The target was a rhodanese domain-containing protein from a Flavobacteriales bacterium.

Target sequence: MEISAQTLKDYILKGKNFQLIDIRENYEFEAYNIGGINIPMDEVMTNLHLLDFKKPIVFCCTEGLKSKALINILNRKIENSTLYSLKGGIMNYYEEFEI

Starting antibody Fv, numbered sequentially along each chain: VH: EVQLVESGGGLIQPGGSLRLSCVVSGFPLRDAIMSWIRQAPGKGLEWVSVIISDSVTDYADSVKGRFTISRDSSQNTLYLQMNSLRAEDTAVYYCARVDSDQTAWGQGTLVTVSS VL: DIQMTQSPSPLSASVGDRVTITCQASQDVDDELNWYQQKPGKAPKLLIHDGSKLAAGVPSRFSGSGSGTDFTFTISSLQPEDIATYYCQQSEYFPWTFGGGTKVEIK

Backbone model:
Amino acid sequence: MEISAQTLKDYILKGKNFQLIDIRENYEFEAYNIGGINIPMDEVMTNLHLLDFKKPIVFCCTEGLKSKALINILNRKIENSTLYSLKGGIMNYYEEFEI
Amino acid sequence: EVQLVESGGGLIQPGGSLRLSCVVSGFPLRDAIMSWIRQAPGKGLEWVSVIISDSVTDYADSVKGRFTISRDSSQNTLYLQMNSLRAEDTAVYYCARVDSDQTAWGQGTLVTVSS
Amino acid sequence: DIQMTQSPSPLSASVGDRVTITCQASQDVDDELNWYQQKPGKAPKLLIHDGSKLAAGVPSRFSGSGSGTDFTFTISSLQPEDIATYYCQQSEYFPWTFGGGTKVEIK
Repeated sequence: MEISAQTLKDYILKGKNFQLIDIRENYEFEAYNIGGINIPMDEVMTNLHLLDFKKPIVFCCTEGLKSKALINILNRKIENSTLYSLKGGIMNYYEEFEI
Repeated sequence: EVQLVESGGGLIQPGGSLRLSCVVSGFPLRDAIMSWIRQAPGKGLEWVSVIISDSVTDYADSVKGRFTISRDSSQNTLYLQMNSLRAEDTAVYYCARVDSDQTAWGQGTLVTVSS
Repeated sequence: DIQMTQSPSPLSASVGDRVTITCQASQDVDDELNWYQQKPGKAPKLLIHDGSKLAAGVPSRFSGSGSGTDFTFTISSLQPEDIATYYCQQSEYFPWTFGGGTKVEIK
């Protein structure tokens, strides 16, 4: 399931109870990010213990393509989770709110 | 120019193994979402597998446990290792980059599994 | 698994005709639906992505519309080079699934 940049911004501003996971490389996260925890894509499957599947989890990447594919894979492995991919990724979020 | 060139197809008996290769150019393989899709003769298209990163992959139920997708980004090559082949695996296998507007397919390689 | 049902199949039309192909998903796939063209002996070519967005270099006579479960692909004026089989494909969920195809022929 995808989440819009506006909805994610609202979640952050309202202090909603959710996890934000940035799956880009550490150097990309350090250069610019919108918060949350950085778990590079190749480390996600070995670090599932860092994810709380009892609450909503929003995954983001640069353009939203890899994060969307990731949640589709996780949905086949994890029952009863609420997983979102940021539509358009960090790049779209930046374009909507920082231009 | 984007190019994807599959190889490694051929005639094999049931229970055999083949490894397909797909050499890509015109884009960095490391950054792409890559997939194998197959088409049985005279039939429609069937998704086989996807690789998002070296450690994040998925498979159609019909091939899970028998096929392994992998890549070597330094050689711009995607692989499909096919084990325990069955007659129903007979198809043209396409390598594809599967981005929204960046989608591109190779011309395919034929795998025939027959006694 | 999400079943994709295409109709009609096959389809016969004259050059210049408006051609419409429908695709129905067994579950809501949002706008995550693609349309491919495949000519004999060739790989599929992406025409429409995300339900309605025209892929780069694709002629404007091709269009797509719809969301959720019901999608439509249209060729506004059929050309001889448009003879092919057309497939819809959902990309919202794994396994990605394709429609059965619609072979478009000139009558």

All structures and binding outcomes here were computed, and none was measured.

Following mutation of light-chain aspartate 31 to glutamate and tyrosine 93 to aspartate, predicted binding was essentially unaltered. Glu31 lost the salt bridge to target Lys87, suggesting that this pairing mattered little, and position 93 still only grazed target Asn72. The starting design was kept.

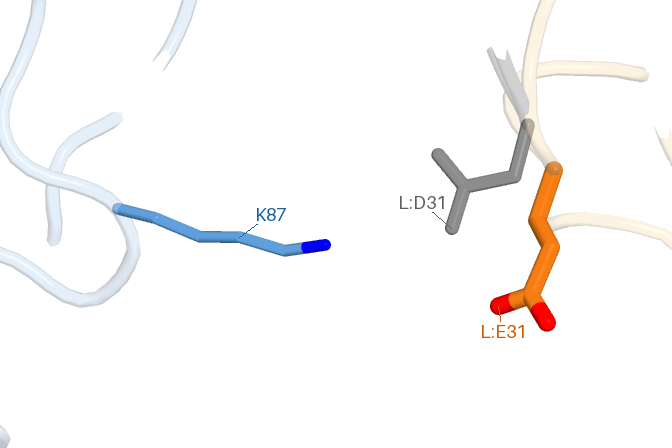
Light-chain aspartate 31 (old, gray) to glutamate (new, orange), with target Lys87 (blue). Each close-up shows one of several predicted models, with close polar atoms joined by dashes; a bond that most other predictions lack is treated as absent in the text.

Changing heavy-chain proline 28 to threonine and aspartate 99 to alanine, with light-chain serine 91 to aspartate, gave about the same modelled binding. Asp91 gained a salt bridge and a backbone hydrogen bond to target Lys68, without net benefit. Both heavy-chain positions stayed peripheral, and nothing was carried forward.

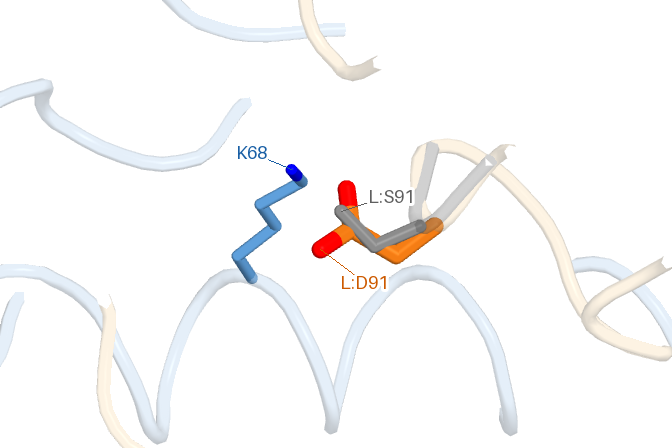
Light-chain serine 91 to aspartate, with target Lys68.

Heavy-chain aspartate 31 to serine plus light-chain glutamate 92 to isoleucine weakened predicted binding. Ser31 made a backbone hydrogen bond to target Lys66, but Ile92 could not keep the salt bridge to target Lys68. A nonpolar group may have suited that charged neighbor poorly, though neither mutation was tested alone.

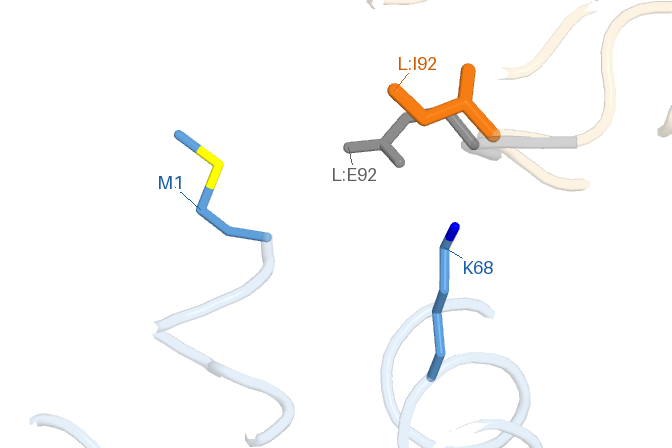
Light-chain glutamate 92 to isoleucine, with target Met1 and Lys68.

Against the best design so far, heavy-chain aspartate 58 to tyrosine with light-chain tyrosine 93 to glutamine was predicted to make a far poorer binder. No reliable complex emerged. Asp58, in CDR-H2, had lain against target Ile73 and formed a salt bridge with Arg76, making it a likelier cause than the marginal Tyr93.

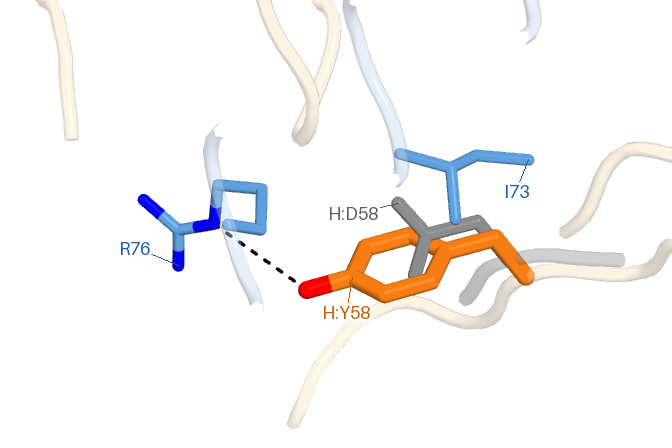
Heavy-chain aspartate 58 to tyrosine, with target Ile73 and Arg76.

Light-chain phenylalanine 94 to glutamate was predicted to weaken binding. This CDR-L3 ring had covered Ala69, Asn72 and Ile73 on a target helix. Glutamate left Ala69 and reached Arg76 without forming a salt bridge, probably placing an uncompensated charge on a partly hydrophobic patch.

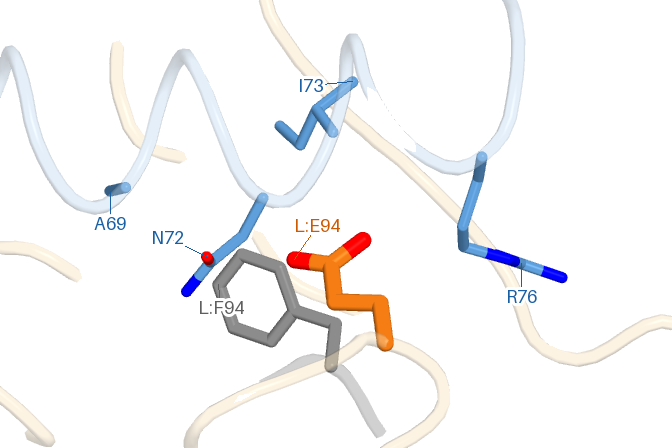
Light-chain phenylalanine 94 to glutamate, with target Ala69, Asn72, Ile73 and Arg76.

The mutant with light-chain phenylalanine 94 to lysine fell far below the best design so far in predicted binding. It could not be placed reliably on the target. Neither charge appeared welcome here, and lysine may also have been repelled by target Arg76.

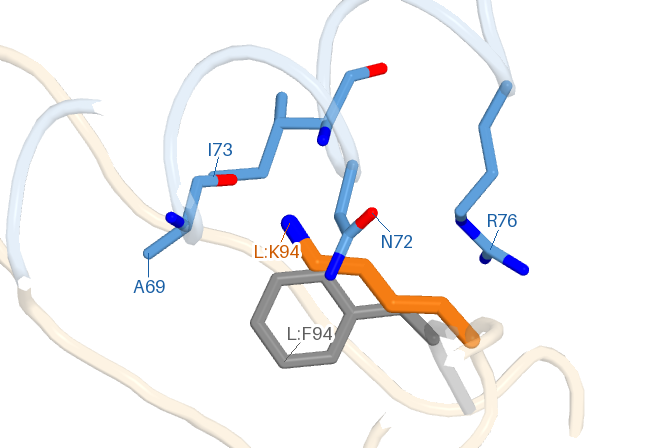
Light-chain phenylalanine 94 to lysine, overlaid on the earlier pose, with target Ala69, Asn72, Ile73 and Arg76.

After heavy-chain threonine 57 to tryptophan and light-chain phenylalanine 94 to alanine, computed binding was reduced. Trp57 only brushed the target. Ala94 touched target Arg76 but gave up Ala69, Asn72 and Ile73, so it was plausibly too small to cover the patch.

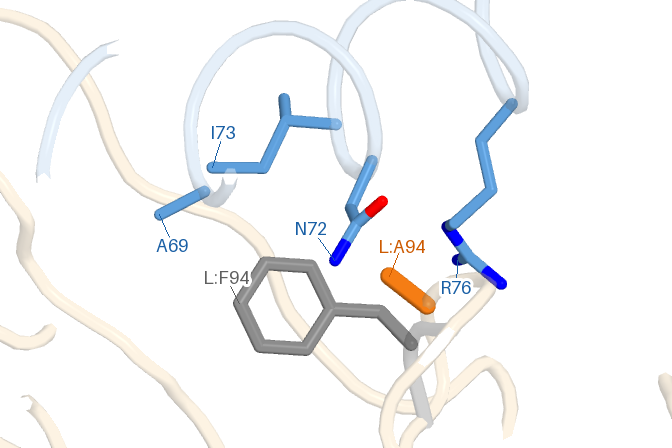
Light-chain phenylalanine 94 to alanine, with target Ala69, Asn72, Ile73 and Arg76.

For heavy-chain isoleucine 52 to phenylalanine, with light-chain aspartate 31 to glutamate and glutamate 32 to asparagine, the model returned severely impaired binding. There was no trustworthy pose. Ile52 had nestled among target Met41, Lys66, Ala69 and Ile73, where a ring may have been too bulky. Asn32 also removed the charge that had paired with target Lys68, so the cause remained uncertain.

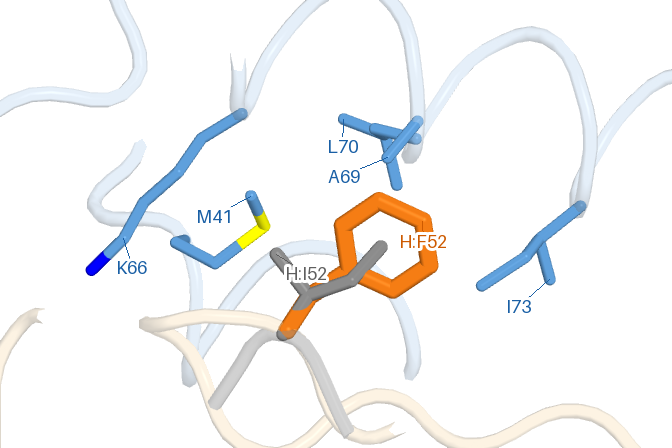
Heavy-chain isoleucine 52 to phenylalanine, overlaid on the earlier pose, with target Met41, Lys66, Ala69, Leu70 and Ile73.

Heavy-chain serine 100 to asparagine, with light-chain aspartate 31 to glycine and glutamate 92 to aspartate, left predicted binding about unchanged. Asn100 stayed at the fringe of target Leu65. The light-chain mutations removed salt bridges to target Lys87 and Lys68, so neither seemed essential. The starting design remained the best design so far.

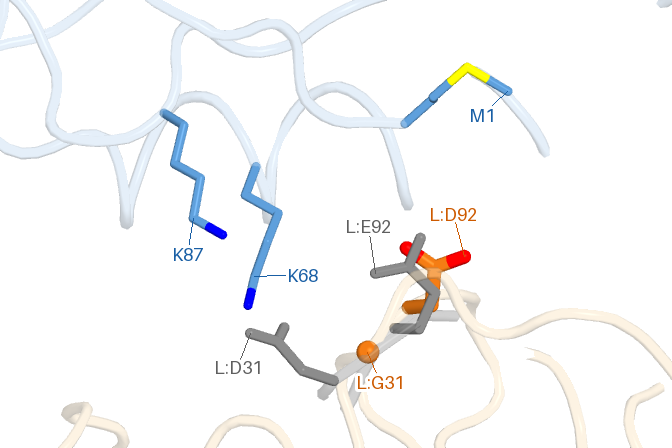
Light-chain glutamate 92 to aspartate and aspartate 31 to glycine, with target Met1, Lys68 and Lys87.

Light-chain phenylalanine 94 to leucine was predicted to make a better binder. Leucine kept target Asn72 and Ile73 and exchanged Ala69 for Arg76. Glutamate had touched the same residues, so the benefit probably came from leucine's nonpolar character and shape. This mutant became the best design so far.

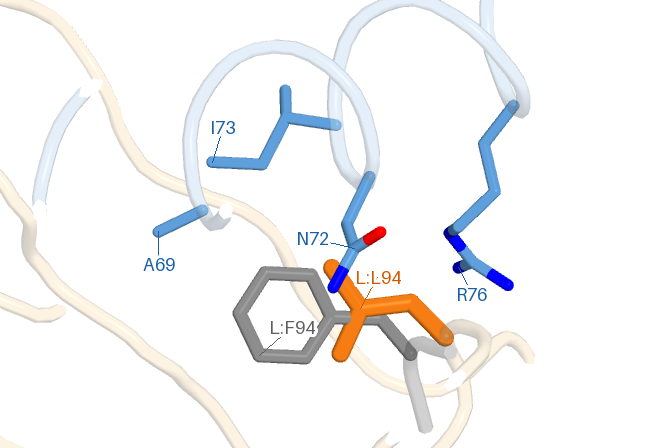
Light-chain phenylalanine 94 to leucine, with target Ala69, Asn72, Ile73 and Arg76.

Heavy-chain serine 53 to tyrosine and serine 55 to arginine, with light-chain leucine 94 to isoleucine, were predicted to weaken binding. Ile94 kept leucine's partners. Tyr53 lay against target Met41, Asp42 and Lys66 but lost serine's hydrogen bond to Asp42, and Arg55 formed no salt bridge there. Heavy-chain Ile52 also lost target Ile73, hinting that the bulkier loop sat less well.

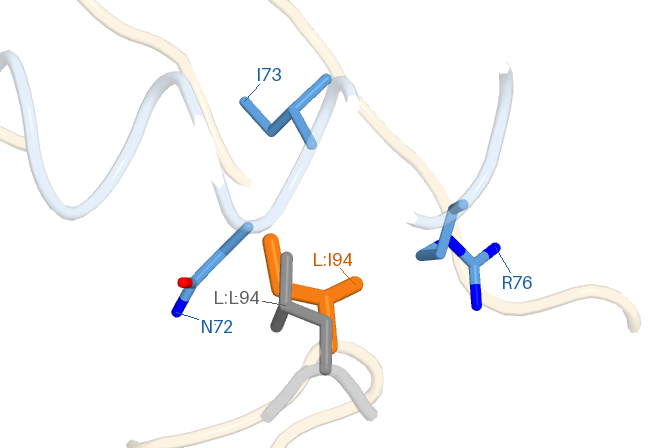
Light-chain leucine 94 to isoleucine, with target Asn72, Ile73 and Arg76.

The mutant with heavy-chain aspartate 31 to asparagine and threonine 57 to glycine roughly matched the best design so far in predicted binding. These positions only skimmed target Lys66 and Ile73, respectively, before and after. Neither mutation was retained.

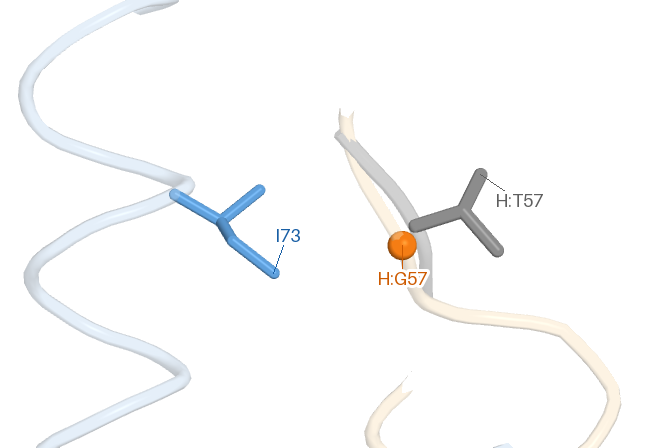
Heavy-chain threonine 57 to glycine, with target Ile73.

Following heavy-chain serine 55 to threonine and serine 100 to lysine, predicted binding was enhanced. Thr55 kept the hydrogen bond to the backbone of target Asp42 and added one to its side chain. Lys100, in CDR-H3, settled against target Leu65, presumably through its long aliphatic stem. Either could have helped, and both were carried forward.

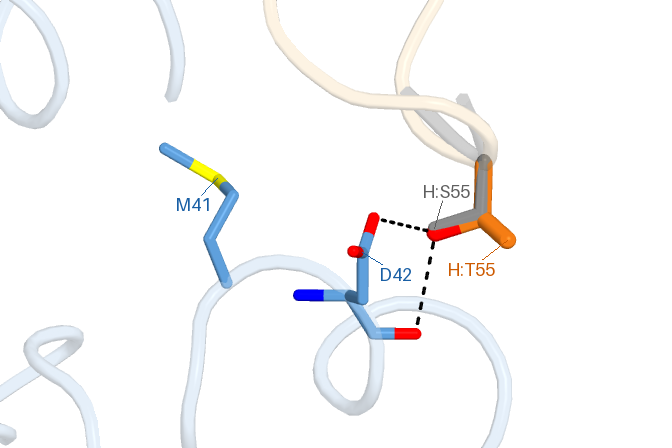
Heavy-chain serine 55 to threonine, with target Met41 and Asp42.

Light-chain glutamate 32 to proline with leucine 94 to phenylalanine gave impaired binding in the model. Pro32 made no lasting contact, although it removed an acid near target Glu2. Phe94 returned to target Ala69 and left Arg76. The result agreed with the earlier preference for leucine, but proline may also have contributed.

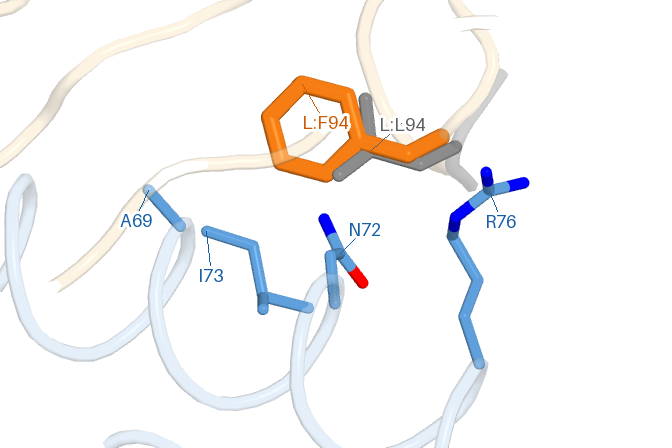
Light-chain leucine 94 to phenylalanine, with target Ala69, Asn72, Ile73 and Arg76.

Heavy-chain isoleucine 52 to phenylalanine, with light-chain glutamate 32 to arginine and glutamate 92 to glutamine, greatly weakened predicted binding. The pose shifted, and Phe52 lost target Leu70 and Ile73. Arg32 formed a salt bridge with target Glu2 but approached the like-charged Lys68, to which Gln92 hydrogen-bonded. Both Phe52 mutants had also lost light-chain Glu32, so crowding and charge could not be separated.

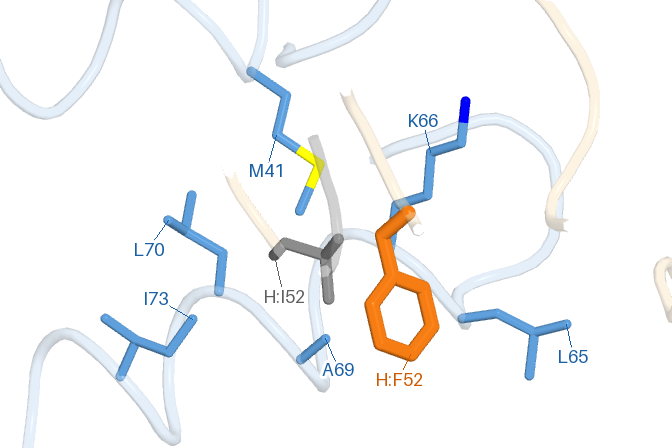
Heavy-chain isoleucine 52 to phenylalanine, with target Met41, Leu65, Lys66, Ala69, Leu70 and Ile73.

Heavy-chain isoleucine 52 to leucine, with light-chain serine 91 to leucine and glutamate 92 to glutamine, was predicted to make a better binder. Leu52 kept target Met41, Ala69, Leu70 and Ile73 and added a backbone hydrogen bond to Lys66. Gln92 traded its salt bridge for hydrogen bonds to target Lys68 and Asn72, while Leu91 made no persistent contact. No mutation could be credited alone, and all three entered the best design so far.

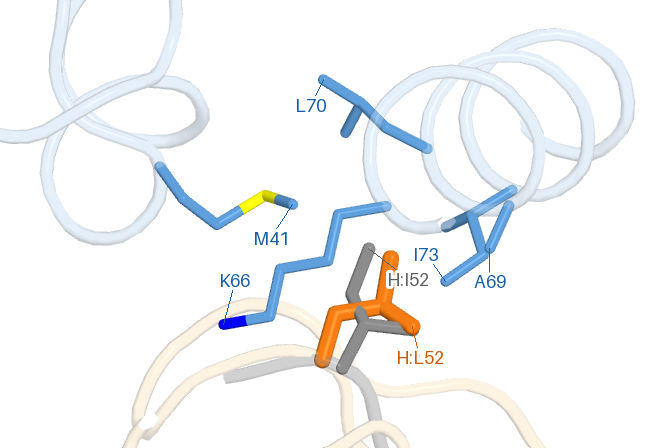
Heavy-chain isoleucine 52 to leucine, with target Met41, Lys66, Ala69, Leu70 and Ile73.

Heavy-chain threonine 55 to isoleucine was predicted to weaken binding. Without the hydroxyl, this position's hydrogen bonds to target Asp42 gave way to simple packing, and heavy-chain Ser53 and Asp54 also lost contacts there. The hydroxyl probably helped anchor the loop, and Thr55 was kept.

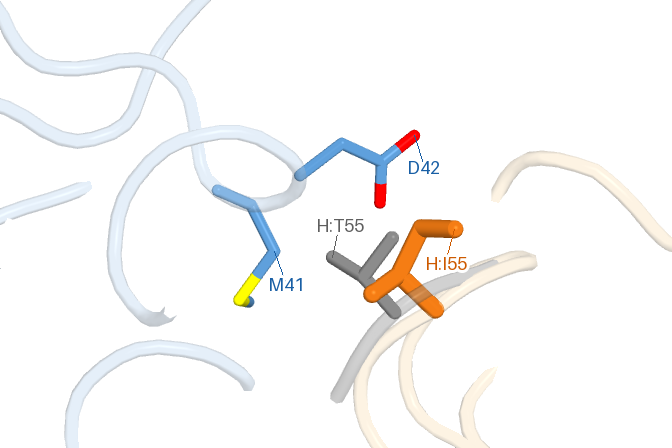
Heavy-chain threonine 55 to isoleucine, with target Met41 and Asp42.

The best design overall carried heavy-chain Leu52, Thr55 and Lys100 and light-chain Leu91, Gln92 and Leu94. It was predicted to bind far better than the starting design, with a confidently modelled interface.

Final sequence: VH: EVQLVESGGGLIQPGGSLRLSCVVSGFPLRDAIMSWIRQAPGKGLEWVSVILSDTVTDYADSVKGRFTISRDSSQNTLYLQMNSLRAEDTAVYYCARVDKDQTAWGQGTLVTVSS VL: DIQMTQSPSPLSASVGDRVTITCQASQDVDDELNWYQQKPGKAPKLLIHDGSKLAAGVPSRFSGSGSGTDFTFTISSLQPEDIATYYCQQLQYLPWTFGGGTKVEIK

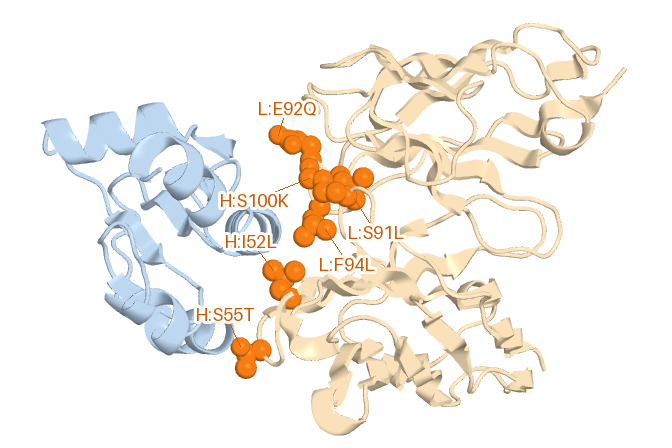
The final complex, with the target pale blue, the binder pale orange and the mutated side chains as orange spheres.

Overall, the predictions favored medium-sized aliphatic side chains against the target's helical face: leucine at heavy-chain 52 for Met41, Ala69, Leu70 and Ile73, and leucine at light-chain 94 for Asn72 and Ile73. Around these, they favored small hydroxyl residues at heavy-chain 53 and 55 for target Asp42, and aspartate at heavy-chain 58 for Arg76. Light-chain Glu32 and a polar residue at light-chain 92 suited target Lys68, while heavy-chain Ile33 and Lys100 covered target Leu65. Extra salt bridges at the rim brought no evident gain.

The clearest things to avoid were a charge at light-chain 94 and a hydrophobic replacement for the hydroxyl at heavy-chain 55. On evidence from combined mutations only, the predictions also disfavored aromatic rings at heavy-chain 52, 53 and 58, alanine at light-chain 94, and loss of light-chain Glu32.